The starting design is an 82-residue minibinder that sits against a DUF3846 domain-containing protein from Rhodococcus.

Target sequence, possibly a single domain: MKKIRCIVIPADLEVEVDTLEFFEGDLSAMQGLVGGLVQAVDLEQQKATLWFNESGKIEHLPKNQRATMELWSSDSRWRFQDFVAGNAFITGLADEDGASTSVPQELVDLMLSTAKYRAEVTTLNDEDSWSGNNLVFDNYWDASHSVLELASRWQLVKEVRIVAA

Starting binder sequence: GKSKSSFEKLKEVVKDPEFQKGLEEQGVDTDDVFRGMEFVLKMLSEVLGISEEEIMKLLASLTVKEMHKLVKDAMKEYKKNQ

In silico complex, binder last:
Amino acid sequence: MKKIRCIVIPADLEVEVDTLEFFEGDLSAMQGLVGGLVQAVDLEQQKATLWFNESGKIEHLPKNQRATMELWSSDSRWRFQDFVAGNAFITGLADEDGASTSVPQELVDLMLSTAKYRAEVTTLNDEDSWSGNNLVFDNYWDASHSVLELASRWQLVKEVRIVAA
Amino acid sequence: GKSKSSFEKLKEVVKDPEFQKGLEEQGVDTDDVFRGMEFVLKMLSEVLGISEEEIMKLLASLTVKEMHKLVKDAMKEYKKNQ
């Protein structure tokens, strides 16, 4: 059995985002992390999969602001349409056999081992080119909040992402 | 590169200290260049009567110097209508 690494994003903002390892295919471990049956959404931009409780809103689990921002940053179709309730975790994309993989090391380094952050956007007239803002943040989640607030107001913004500054 | 995108050219215009004074007079937070760019595109759209997407296409044909002039002239017109 193969151990894989994930990023755990608790709904409680006072609990830090961290990594955890579990055995691939261990549904009980996954369900334990989210407190119920799991739902998956691919974060194609990050080459990762976000997992959360499929019934979290029905069960009135607290909103997971950080996981919601990850979902909204990765997929504009979800942006401002829905939210993640309860604890969440991120793995890599499933391989060709459907097995979960470890979260990309690049994402771990970005979220957990980076001192400064900058937001980048693409625009409707130049969807293949990323352009960075001048603001620099000490916190990944503050940077994400800032760029999503901009995206909520500015029709030109298409894709958003957070990078090391 | 040889040619900057219209978005990157606009970033240069918004960062110009002289123009930032005009932005501040309009209540725009110049500490965030994206907010400055957002304001300018909205202003140009209002003054020129075309969408922000069409503005970006127009700006693509301009040098930074020509864009400076366009933006400055549009700001003067915008202020008359406020």

The binder's first, third and fourth helices gather around the target's W154, while binder residues D31 to V33 follow a target loop from N133 to L135. All structures and binding outcomes here are computed, and experiments might disagree. Each step edits the best design so far, called the parent sequence. Residues numbered above 100 belong to the target.

## Step 1

Problem: In the binder's third helix, what does F34→S do?

Solution: The modelled interaction gets far weaker. F34 nestles among the target's V121, G132, N133, L150 and W154, and its backbone hydrogen-bonds to N133. The variant cannot be placed reliably, probably because small, polar serine leaves this largely hydrophobic pocket empty.

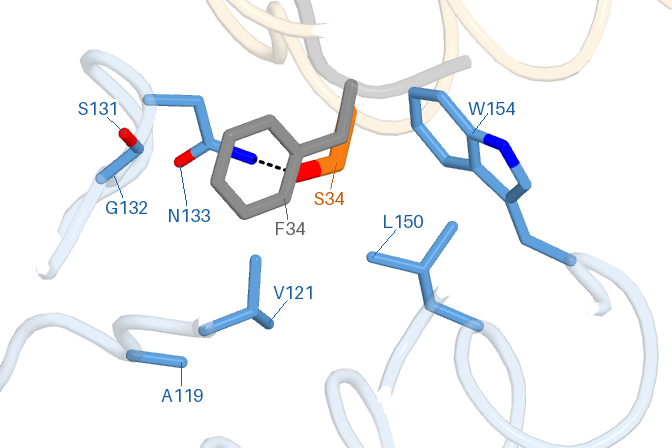
F34→S near the target's V121, L150 and W154, with the old side chain gray, the new one orange and target residues blue. Here and below, any dashes link polar atoms that lie close in one sampled model; the description keeps to bonds found in a majority of the models.

## Step 2

Problem: How does the loop edit D32→N fare?

Solution: It ranks worse. Both residues hydrogen-bond to the target's N133 and rest against L135, so the contacts do not explain the drop. Aspartate's negative charge may matter.

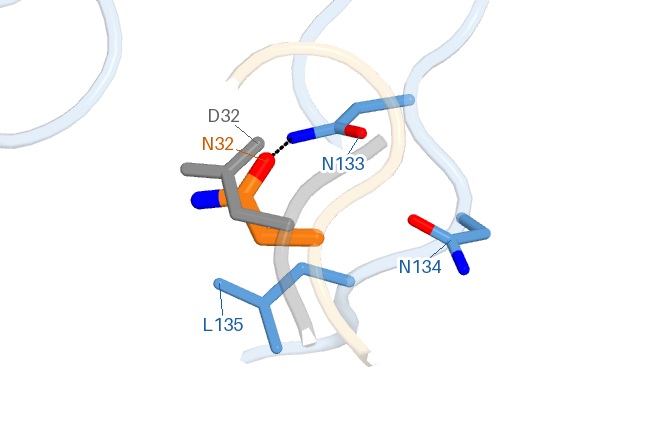
D32→N beside the target's N133, N134 and L135.

## Step 3

Problem: What follows from A60→S in the fourth helix?

Solution: The design is more likely to bind, by the model, and becomes the parent sequence. Neither residue keeps in touch with the target, so any benefit from the added hydroxyl is presumably indirect.

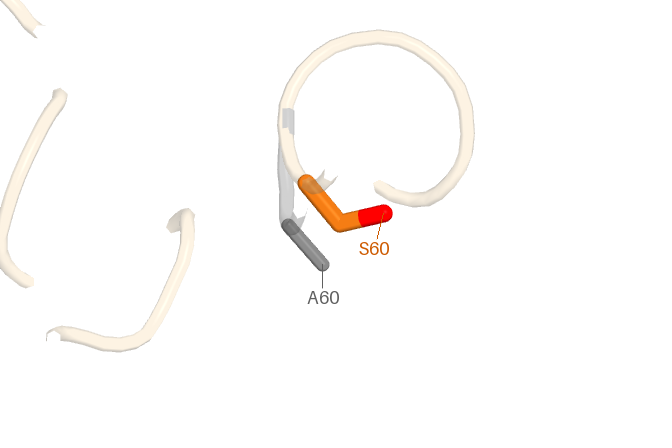
A60→S, with no target residue near enough to draw.

## Step 4

Problem: What is the effect of F34→L?

Solution: This variant ranks far worse. Phenylalanine's contacts with the target's V121, G132, N133 and L150 give way to an uncertain binding position. Leucine is hydrophobic too, so the pocket seems to need the ring's size and flat shape.

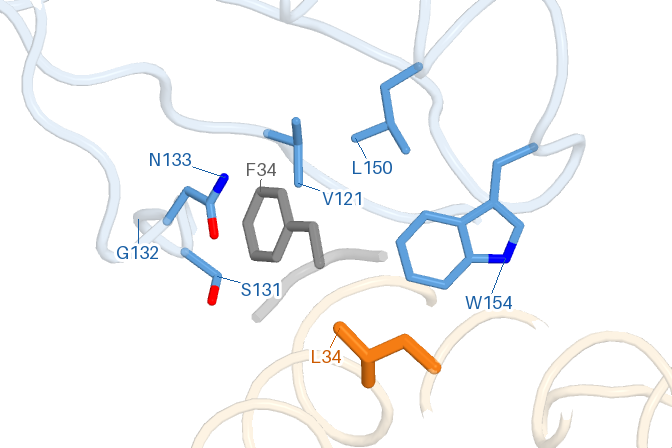
F34→L laid onto the earlier pose, near the target's V121, N133, L150 and W154.

## Step 5

Problem: In the first helix, how does F7→H compare?

Solution: The modelled interaction weakens. F7 lies against the target's V121, T123, S131, W154 and L156. Histidine keeps T123 and S131 but trades the hydrophobic partners for D126 and S129, forming hydrogen bonds there. These apparently cannot replace the lost nonpolar packing.

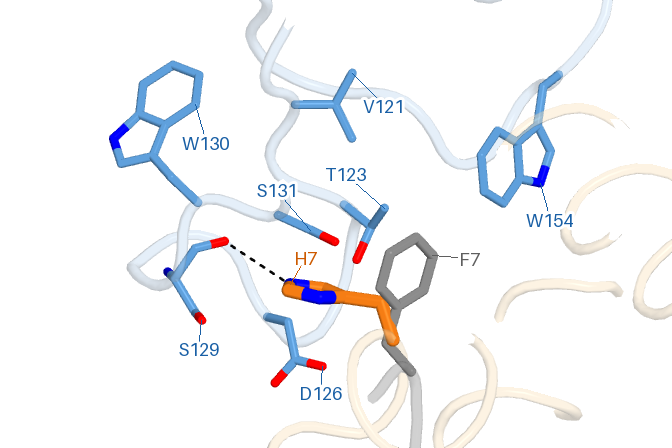
F7→H among the target's V121, T123, D126, S129, S131 and W154.

## Step 6

Problem: What happens with D32→F?

Solution: By the model, binding becomes far less likely, and no dependable pose emerges. Phenylalanine cannot make aspartate's side-chain hydrogen bonds and may crowd the target's N133 and L135. Together with step 2, this suggests a preference for a small, acidic residue.

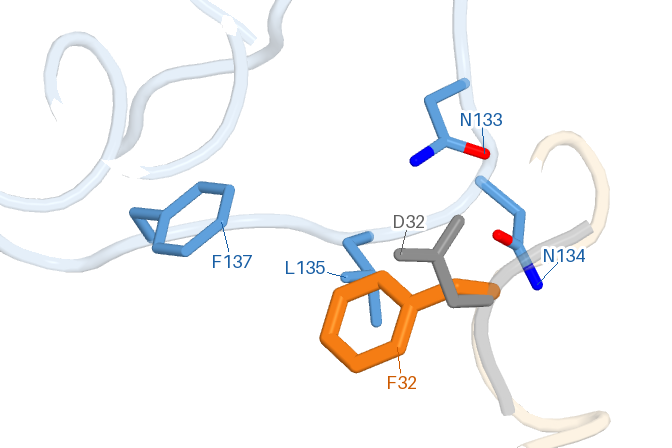
D32→F laid onto the earlier pose, beside the target's N133, L135 and F137.

## Step 7

Problem: How do F34→Y and, in the fourth helix, E52→D fare together?

Solution: The pair ranks worse. The binder adopts a different pose, with Y34 out of the pocket and D52 lacking glutamate's hydrogen bond to the target's W154. Tyrosine's hydroxyl may fit poorly, or aspartate may be too short; this step cannot separate the two.

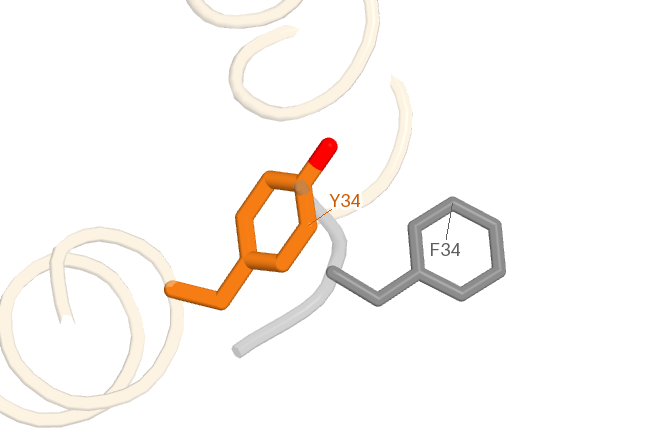
F34→Y, with the old binder laid onto the new pose and no target residue close enough to show.

## Step 8

Problem: What does L41→F do in the third helix?

Solution: It weakens the modelled interaction. L41 touches the target's W154, whereas F41 finds no lasting partner. The pose shifts, costing the binder's F7 its contact with L156, and K11 and V33 their hydrogen bonds to S131 and N133. The ring is probably too bulky here.

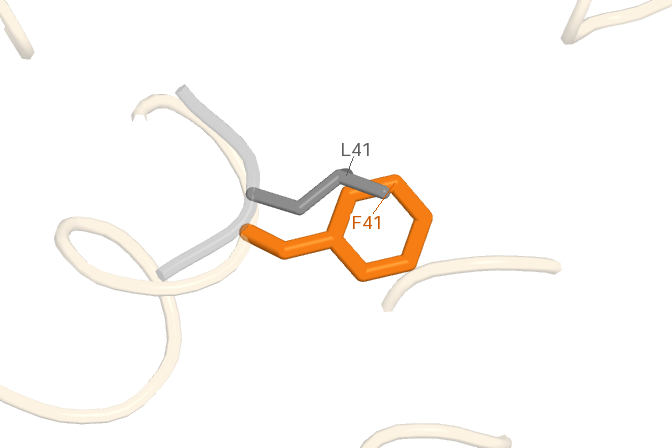
L41→F, with the old binder laid onto the new pose and no target residue within drawing range.

## Step 9

Problem: What comes of E8→N in the first helix?

Solution: The ranking is essentially unchanged, and the parent sequence stays. Asparagine preserves the hydrogen bond to the target's S131, and the binder's S5 now meets D126. A negative charge seems unnecessary here.

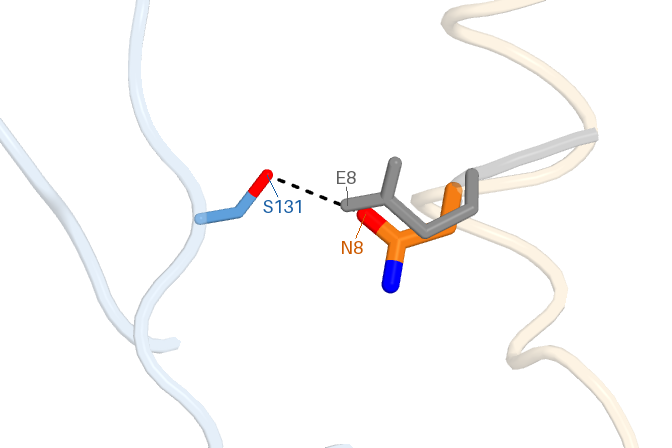
E8→N next to the target's S131.

## Step 10

Problem: What results from V33→G in the third helix with M56→N in the fourth?

Solution: The design is far less likely to bind, by the model, and has no trustworthy placement. V33 lies against the target's N133 and N134, hydrogen-bonding through its backbone, while M56 covers N125 and L156. Glycine may loosen the helix and asparagine gives up hydrophobic surface, but either edit or both could be responsible.

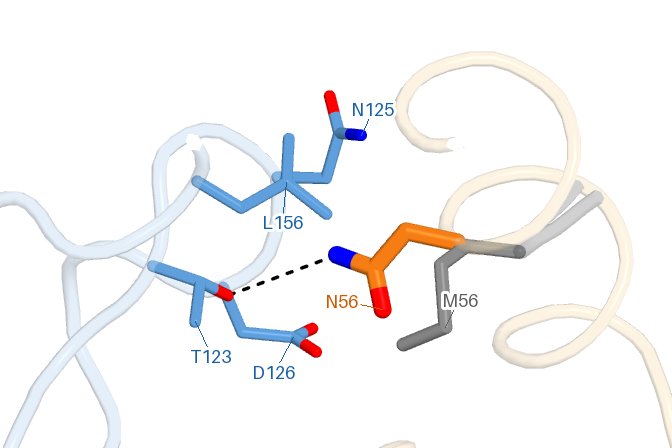
M56→N near the target's T123, N125, D126 and L156.

## Step 11

Problem: How does Q20→K in the second helix fare?

Solution: It ranks better and is carried forward. Neither residue has a persistent target contact, and the binder's V33 stops resting against N133. The contacts leave this gain unexplained.

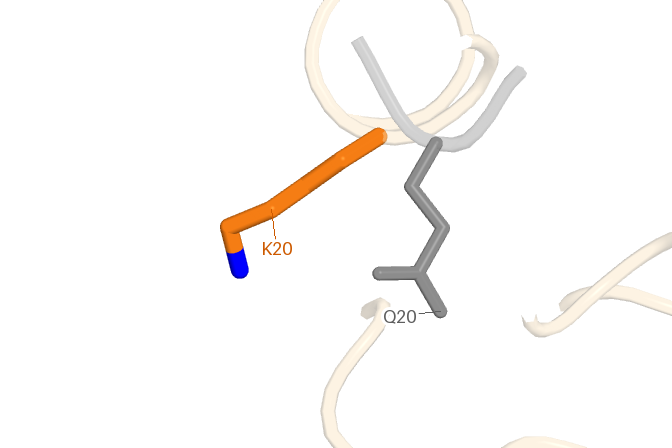
Q20→K, too far from the target for any of its residues to appear.

## Step 12

Problem: What do E38→F in the third helix and E53→I in the fourth do together?

Solution: The modelled interaction gets stronger, and both edits join the parent sequence. F38 gives up glutamate's salt bridge to the target's R153 but still touches R153 and W154, and adds L150. I53 reaches L124, which E53 does not consistently touch in the parent sequence, and the binder's F34 regains contact with W154. Broader hydrophobic coverage plausibly helps, though neither edit is tested alone.

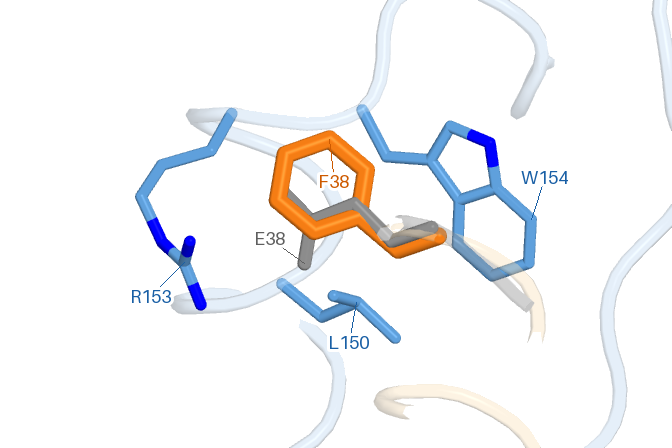
F38 from the edit E38→F, against the target's L150, R153 and W154.

## Step 13

Problem: In the third helix, what is the effect of R35→I?

Solution: The model makes binding less likely. R35 forms a salt bridge with the target's E149, hydrogen-bonds to the S146 backbone and leans on L150. Isoleucine only grazes L150 and R153, and the binder's F38 loses L150. Arginine's polar contacts appear to outweigh any repulsion from nearby R153.

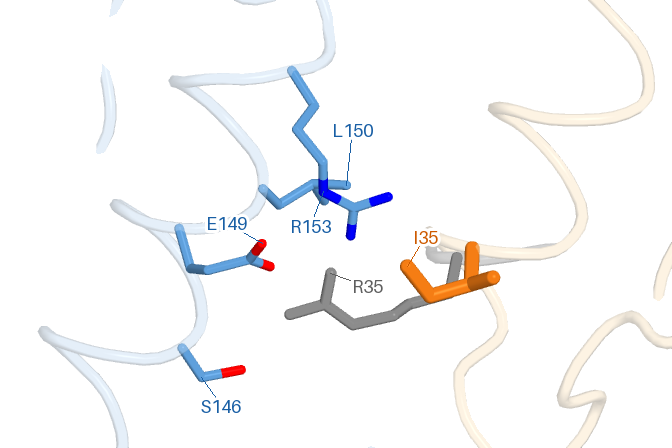
R35→I facing the target's S146, E149, L150 and R153.

## Step 14

Problem: How does V33→S compare?

Solution: It ranks worse. Serine keeps valine's contacts with the target's N134 and adds hydrogen bonds to N133 and N134, while the binder's K11 loses its bond to S131. The new bonds may not repay the cost of removing water from polar groups.

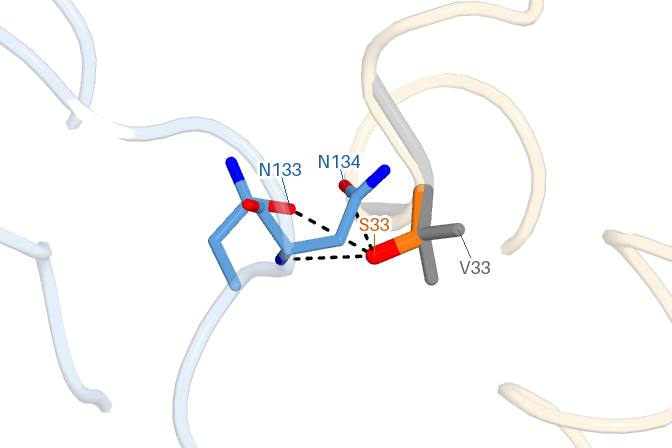
V33→S beside the target's N133 and N134.

## Step 15

Problem: What does E52→D do alone?

Solution: The modelled interaction gets weaker. Aspartate, shorter by one carbon, loses the hydrogen bond to the target's W154. The binder's D31 and V33 also lose backbone bonds to N134, and F34 loses W154, despite new contacts with N125 and L135. Glutamate's reach seems important, which may partly explain step 7.

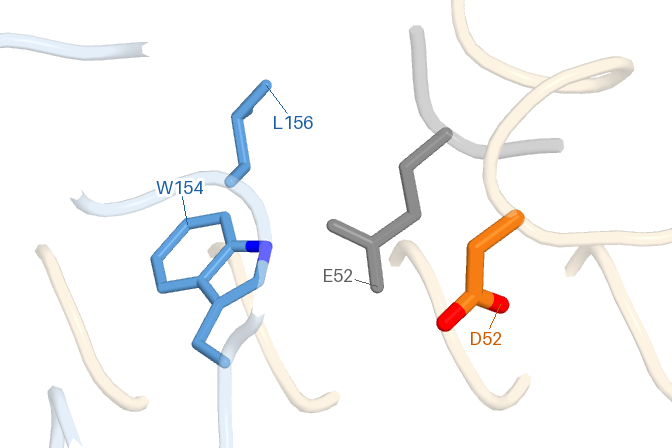
E52→D near the target's W154 and L156.

## What this target wants

The best design carries Q20→K, E38→F, E53→I and A60→S. It ranks far better than the start, with a confidently predicted interface.

Final binder sequence: GKSKSSFEKLKEVVKDPEFKKGLEEQGVDTDDVFRGMFFVLKMLSEVLGISEIEIMKLLSSLTVKEMHKLVKDAMKEYKKNQ

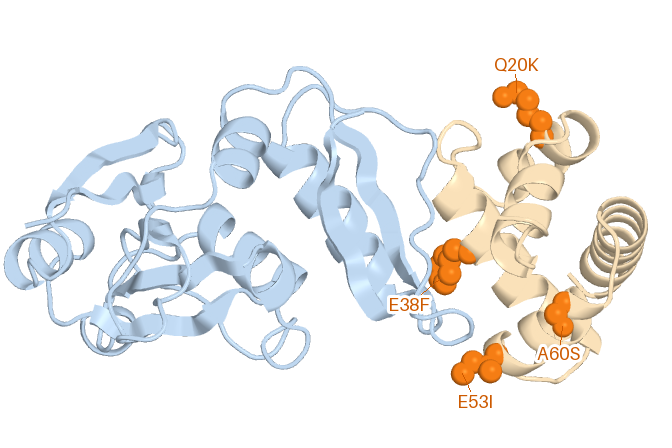
The final complex, with the target pale blue, the binder pale orange and side chains that differ from the start as orange spheres.

The predictions favor a hydrophobic core around the target's V121, L150, W154 and L156, carried by phenylalanine at binder positions 7 and 34 and leucine at 41. M37 and M56 also line this surface, and F38 and I53 are favored as a pair. Around it, the model prefers aspartate at 32 for the target's N133, valine at 33 against N134, arginine at 35 for E149, and glutamate at 52 to reach W154. Position 8 accepts glutamate or asparagine. K20 and S60 help without direct contact.

The predictions argue against replacing F34 with smaller residues, adding bulk at 32 or 41, removing the charge at 32 or 35, shortening E52, and trading nonpolar side chains at 7 or 33 for extra hydrogen bonds.